The starting design is an antibody Fv directed at a DUF3006 domain-containing protein from Halobacteriales.

Target sequence: MTADGSNVADGRYTAVLDRFETTDGGEELAVLLLESGDEVVAERAIPTWRLPENARRQDAVLELALRNGYVVSMTYDPETTERRTEEAQSRFDRLAERPGEESGDGNGKS

Starting design: VH: QVQLKQSGPGLVQPSQSLSITCTVSGFSSTDYNDHWVRQSPGKGLEWLGVIFSGDNKNYNTPFTSRLSINKDNSKSQVFFKMNSLQSNDTAIYYCARLVFSTEEDTWYWGQGTLVTVSA VL: DILLTQSPVILSVSPGERVSFSCRASQSIRMELHWYQQRTNGSPRLLIKYASFLDSGIPSRFSGSGSGTDFTLSINSVESEDIADYYCQQAYRLPLTFGAGTKLELK

All structures and binding changes described here are computed, and none has been checked by measurement. Heavy- and light-chain residues carry the prefixes H: and L:, target residues have no prefix, and numbering runs sequentially along each chain.

The Fv surrounds the helix residue W49 with H:H35, H:L98, H:W107, L:A91, L:L94 and L:L96. CDR-H3 lies along the strand containing V72, S73 and M74, CDR-H2 meets the loop around E53, and CDR-L2 covers R50, R67 and V72.

## Candidate 1

H:E104→Q neutralizes a CDR-H3 glutamate that forms a salt bridge with R67. In the prediction, the change seems to hurt, and it is not kept. The glutamine rests against V72, while H:D105 loses its hydrogen bond to the M74 backbone. Giving up the charge pair probably contributes to the decline.

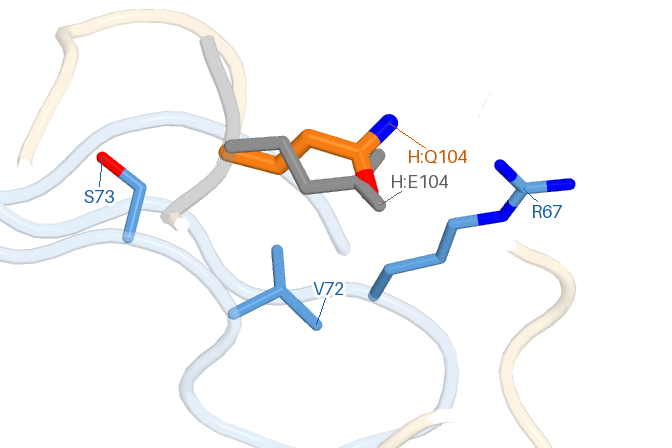
H:E104→Q beside R67, V72 and S73, with the old side chain gray, the new one orange and target residues blue. Dashes in these pictures mark polar contacts in a single prediction; the text counts only contacts that most of the models share.

## Candidate 2

H:D31→R, H:N33→L and H:N56→T replace residues that respectively touch P52, graze W49 and R56, and hydrogen-bond to E53. This variant should bind less tightly than the starting design and is dropped. The Fv adopts a different pose, with H:R31 pairing with D59, H:L33 against F92 and L95, and H:T56 lacking a stable partner. The new site apparently compensates poorly for the old.

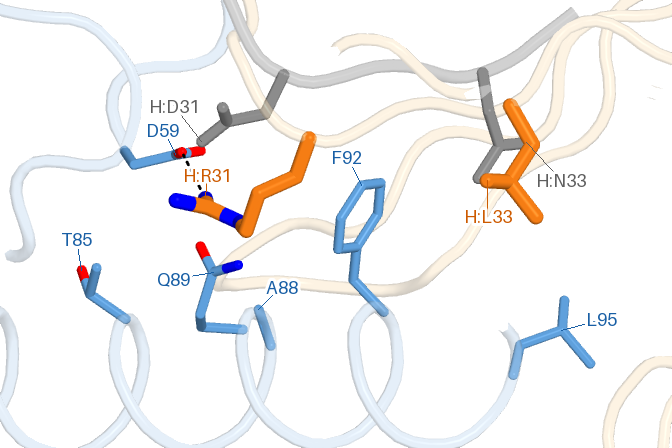
H:D31→R and H:N33→L near D59, Q89, F92 and L95, with the old binder laid onto the new pose.

## Candidate 3

H:S101→T adds a methyl group to a CDR-H3 residue whose backbone hydrogen-bonds to S73. With this mutation, the Fv is predicted to bind about as strongly, and serine stays. The bond persists, as expected of a main-chain interaction.

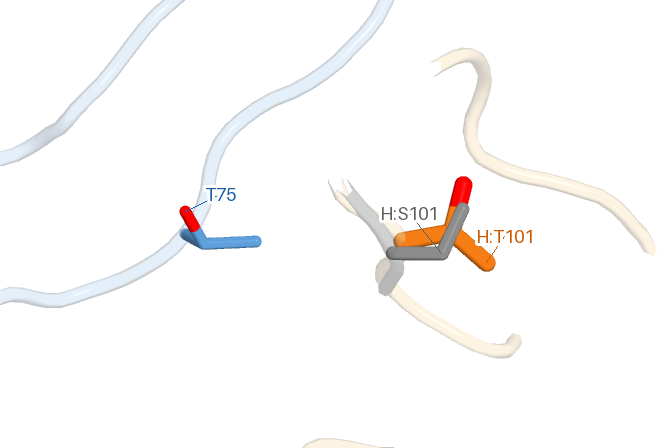
H:S101→T beside T75.

## Candidate 4

H:D105→N alters a CDR-H3 aspartate that pairs backbone to backbone with V72, touches S73 and hydrogen-bonds to the M74 backbone. The predicted result is a poorer binder, so aspartate is retained. Only the M74 bond disappears, suggesting that a carboxylate accepts it better than a neutral amide does.

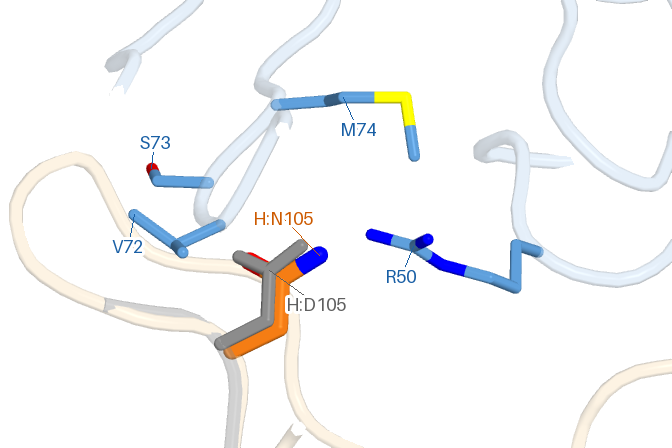
H:D105→N beside R50, V72, S73 and M74.

## Candidate 5

H:D31→Y and H:L98→R change a CDR-H1 contact with P52 and a CDR-H3 contact with W49. Computed binding worsens sharply, and both are discarded. No reliable pose emerges. Burying a charge beside W49 could be costly, but the tyrosine's share is unknown.

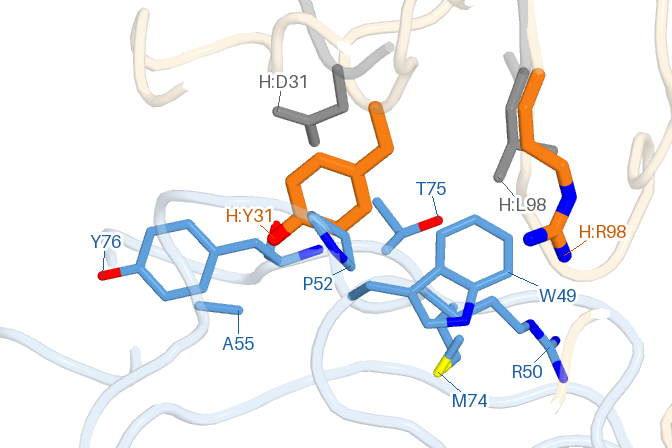
H:D31→Y and H:L98→R near W49, R50 and P52, with the variant laid onto the earlier design's pose.

## Candidate 6

This candidate combines H:D31→E, H:G54→L and L:F53→I. The aspartate touches P52, the CDR-H2 glycine bonds to E53 through its backbone, and the CDR-L2 phenylalanine lies against R67 and V72. The combination seems to help predicted binding and becomes the best design so far.

The longer H:E31 adds hydrogen bonds to N54 and the E53 backbone, H:L54 adds packing against E53 and N54, and L:I53 retains the R67 contact. Fuller coverage of the E53 loop plausibly explains the gain, although no mutation is tested alone.

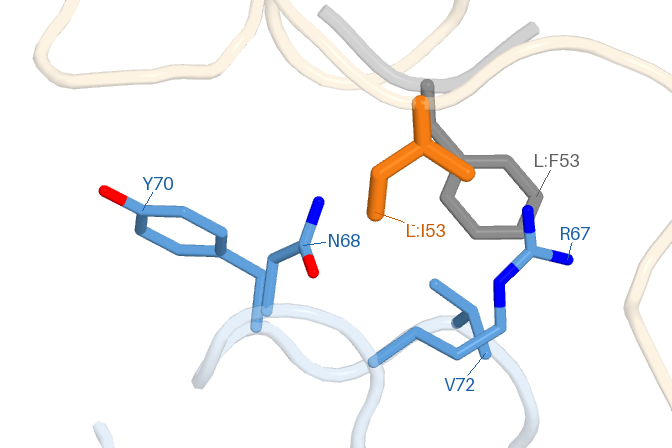
L:F53→I beside R67, N68, Y70 and V72.

## Candidate 7

L:L54→W changes a CDR-L2 residue whose backbone bonds to R67, and L:Y92→L replaces a CDR-L3 ring lying on E27 and L29. The variant should bind about as well as the best design so far and is not adopted. The backbone bond survives, and L:L92 still meets E27 but not L29, a loss that appears tolerable here.

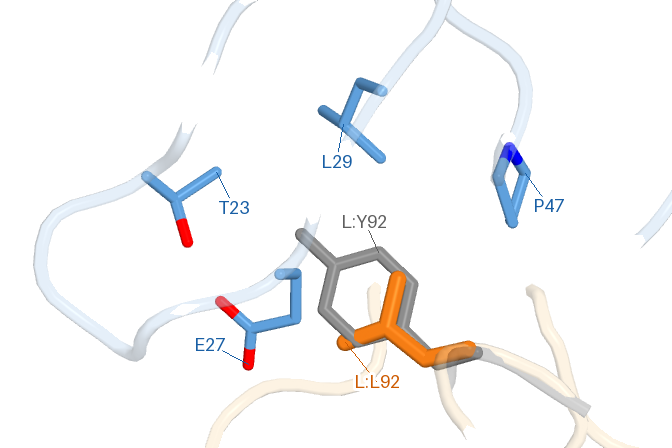
L:Y92→L beside T23, E27, L29 and P47.

## Candidate 8

H:F52→D, L:R30→K and L:L54→P replace a CDR-H2 ring against E53 and R56, a CDR-L1 arginine grazing L29 and A45, and the leucine whose backbone bonds to R67. So mutated, the Fv is predicted to bind far less strongly, and the set is rejected.

H:D52 puts a negative charge beside E53, L:P54 loses R67, and L:K30 reaches Y70. Charge repulsion and proline's backbone constraints are both plausible causes.

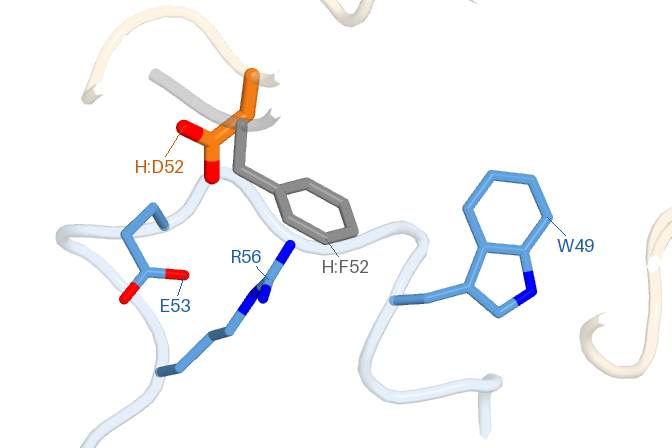
H:F52→D beside W49, E53 and R56.

## Candidate 9

H:T102→R alters a CDR-H3 residue whose backbone bonds to R12 and S73, while L:R30→I replaces the arginine skimming L29 and A45. The prediction is a better binder, and both mutations carry forward.

L:I30 settles against Y70, L:E32 gains a hydrogen bond to Y70, and H:D105 forms a salt bridge with R50. H:R102 keeps its backbone bonds and lies against R12 despite their like charges. Better packing around Y70 may contribute, but the two effects cannot be separated.

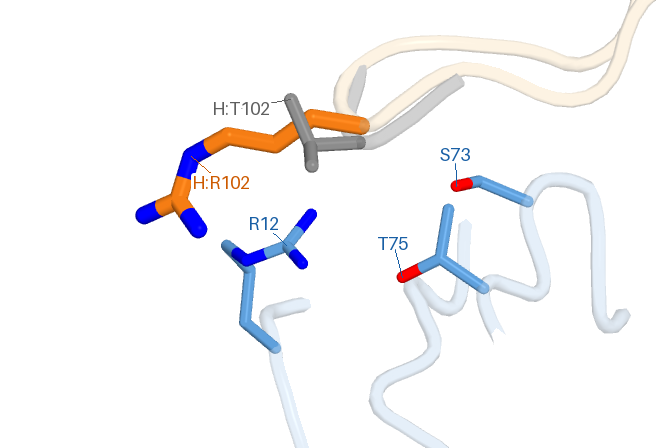
H:T102→R beside R12, S73 and T75.

## Candidate 10

H:F52→L and H:L98→A shrink side chains touching W49, the former also E53 and R56. H:D105→E lengthens the aspartate engaging R50 and the V72–M74 strand. Modelled binding worsens greatly, and none is kept. The pose is too uncertain to assign contacts, though a looser enclosure of W49 and a poorer strand fit are possible reasons.

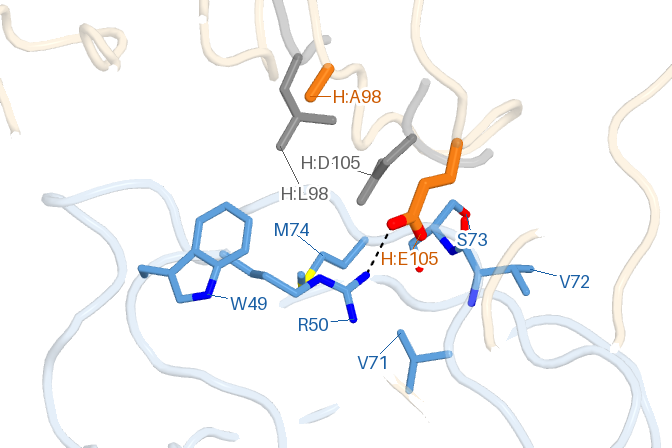
H:D105→E and H:L98→A near W49, R50, V72, S73 and M74.

## Candidate 11

H:N56→S and L:S52→D change the hydrogen-bond partners of E53 and N68, respectively, and L:L94→R replaces a CDR-L3 leucine against W49. The set seems to hurt predicted binding badly and is dropped. Each new residue keeps its partner, but H:L98 loses W49 and H:D105 loses the M74 bond. Arginine may disturb the hydrophobic cluster around W49.

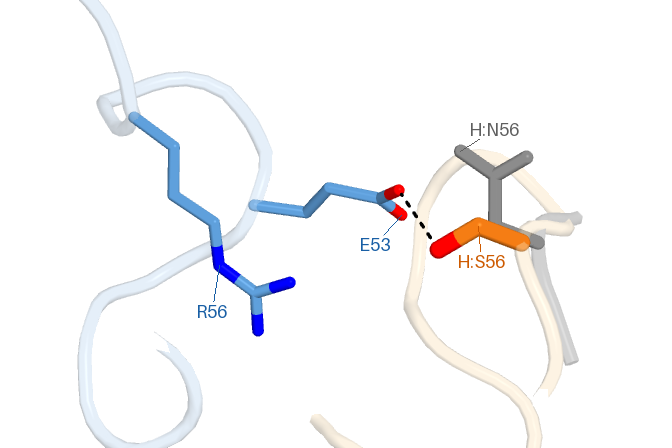
H:N56→S beside E53 and R56.

## Candidate 12

H:D105→L replaces the aspartate that pairs with R50 and contacts V72, S73 and M74. The variant should bind far less tightly than the best design so far and is discarded. Only the backbone pairing with V72 remains. Leucine offers neither charge nor a side-chain hydrogen-bond acceptor, which probably explains the large penalty.

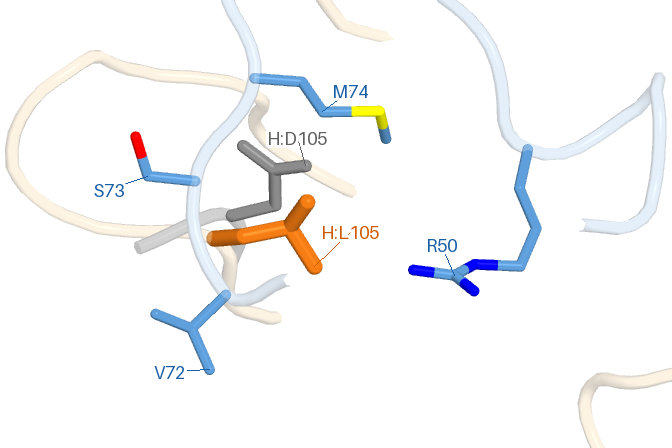
H:D105→L beside R50, V72, S73 and M74.

## Candidate 13

L:S52→T modifies the CDR-L2 serine that hydrogen-bonds to N68. With threonine, the Fv is expected to bind about as strongly, and serine stays. The bond is preserved, suggesting that either small hydroxyl residue serves.

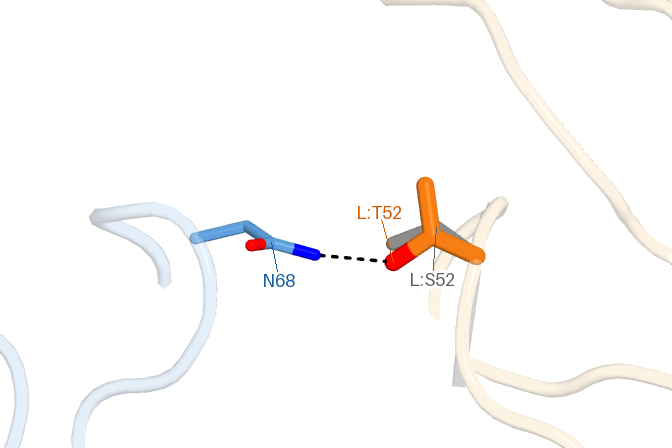
L:S52→T beside N68.

## Candidate 14

L:Y50→W enlarges a CDR-L2 aromatic residue that hydrogen-bonds to R50 and lies against R50, Y70 and V72. The prediction points to a better binder, and the mutation is kept.

Tryptophan covers the same residues, and L:I53 gains contact with N68. The hydrogen bond to R50 is lost, as is the H:D105 salt bridge, so the broader ring's fit presumably outweighs these polar interactions.

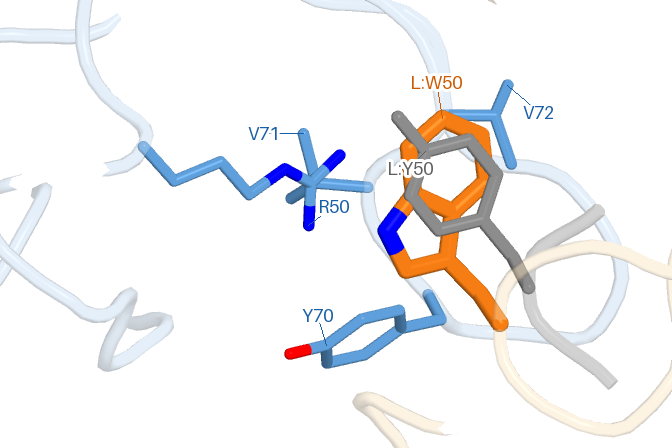
L:Y50→W beside R50, Y70, V71 and V72.

## Candidate 15

H:E31→N shortens and neutralizes the residue touching P52 and the E53 backbone, and L:L94→Y enlarges a neighbor of W49. Computed binding worsens markedly, and neither is retained. With no dependable pose, contacts cannot explain the result, though crowding at W49 is conceivable.

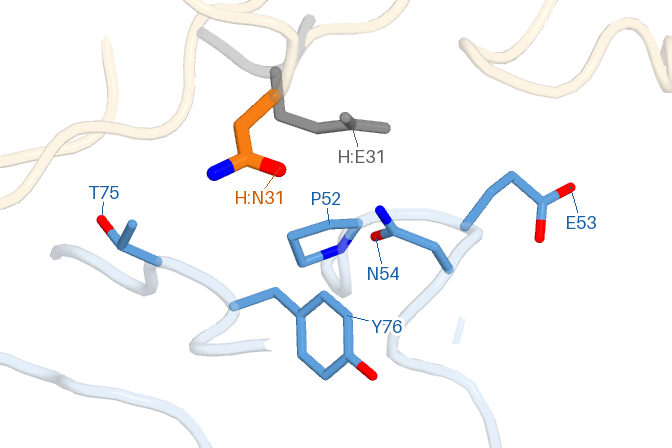
H:E31→N near P52, E53 and N54.

## Candidate 16

H:D105→E extends the aspartate on the V72–M74 strand, and L:Y92→K replaces the ring on E27, L29 and P47. In the prediction, the pair seems to hurt severely, and it is rejected.

H:E105 forms a salt bridge with R50 and L:K92 forms one with E27, but the M74 bond and the packing against L29 and P47 vanish. The new charge pairs apparently cannot make up for these losses.

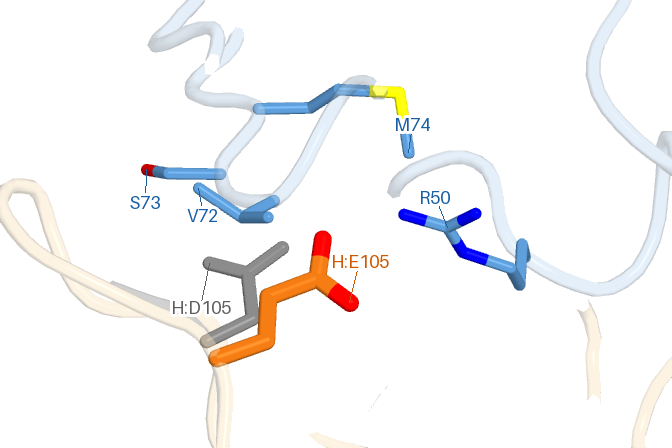
H:D105→E beside R50, V72, S73 and M74.

## Candidate 17

L:Y92→F, L:R93→Y and L:L94→W remodel CDR-L3. The original tyrosine touches E27, L29 and P47, the arginine meets E27 and bonds to the G25 backbone, and the leucine contacts W49. The variant should bind much less tightly than the best design so far and is not kept.

L:F92 trades E27 for T23, L:Y93 loses the G25 bond, and L:W94 stays on W49. CDR-H2 also loses contacts with R56 and N54, suggesting that the added bulk shifts the Fv.

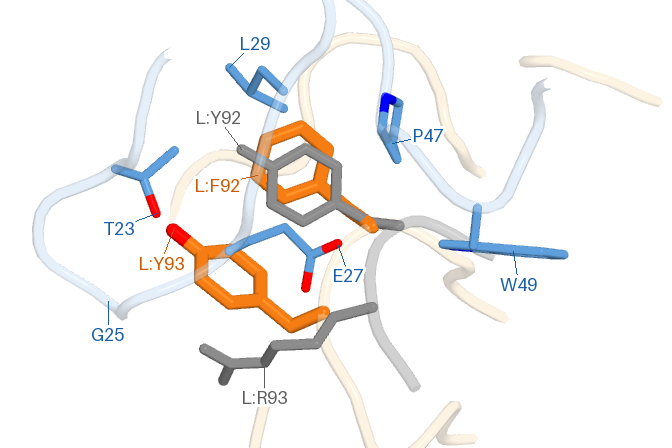
L:Y92→F and L:R93→Y near T23, G25, E27, L29 and P47.

## The resulting design

Candidate 14 is the best design overall, carrying H:D31→E, H:G54→L, H:T102→R, L:R30→I, L:Y50→W and L:F53→I. It is predicted to bind far better than the starting design, and its interface is modelled with confidence.

Final design: VH: QVQLKQSGPGLVQPSQSLSITCTVSGFSSTEYNDHWVRQSPGKGLEWLGVIFSLDNKNYNTPFTSRLSINKDNSKSQVFFKMNSLQSNDTAIYYCARLVFSREEDTWYWGQGTLVTVSA VL: DILLTQSPVILSVSPGERVSFSCRASQSIIMELHWYQQRTNGSPRLLIKWASILDSGIPSRFSGSGSGTDFTLSINSVESEDIADYYCQQAYRLPLTFGAGTKLELK

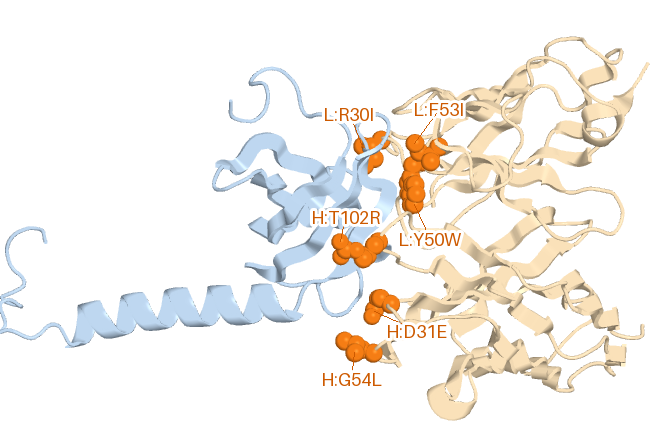
The final complex, with the target pale blue, the binder pale orange and side chains that differ from the start as orange spheres.

## What the target favors

Along the target's strands, the predictions favor aspartate at H:105 to reach the M74 backbone, glutamate at H:104 to pair with R67, and tryptophan at L:50 over R50, Y70 and V72. Single mutations support each preference, and indicate that serine and threonine are about equivalent at H:101 and L:52.

The remaining preferences rest on combined mutations and are less certain. The predictions favor enclosing W49 with phenylalanine at H:52 and leucines at H:98 and L:94, covering the E53 loop with glutamate at H:31 and leucine at H:54, and placing a hydrophobic side chain at L:30 against Y70. They disfavor added charge or altered size around W49, an acid at H:52 beside E53, and salt bridges gained at the expense of packing or the M74 hydrogen bond.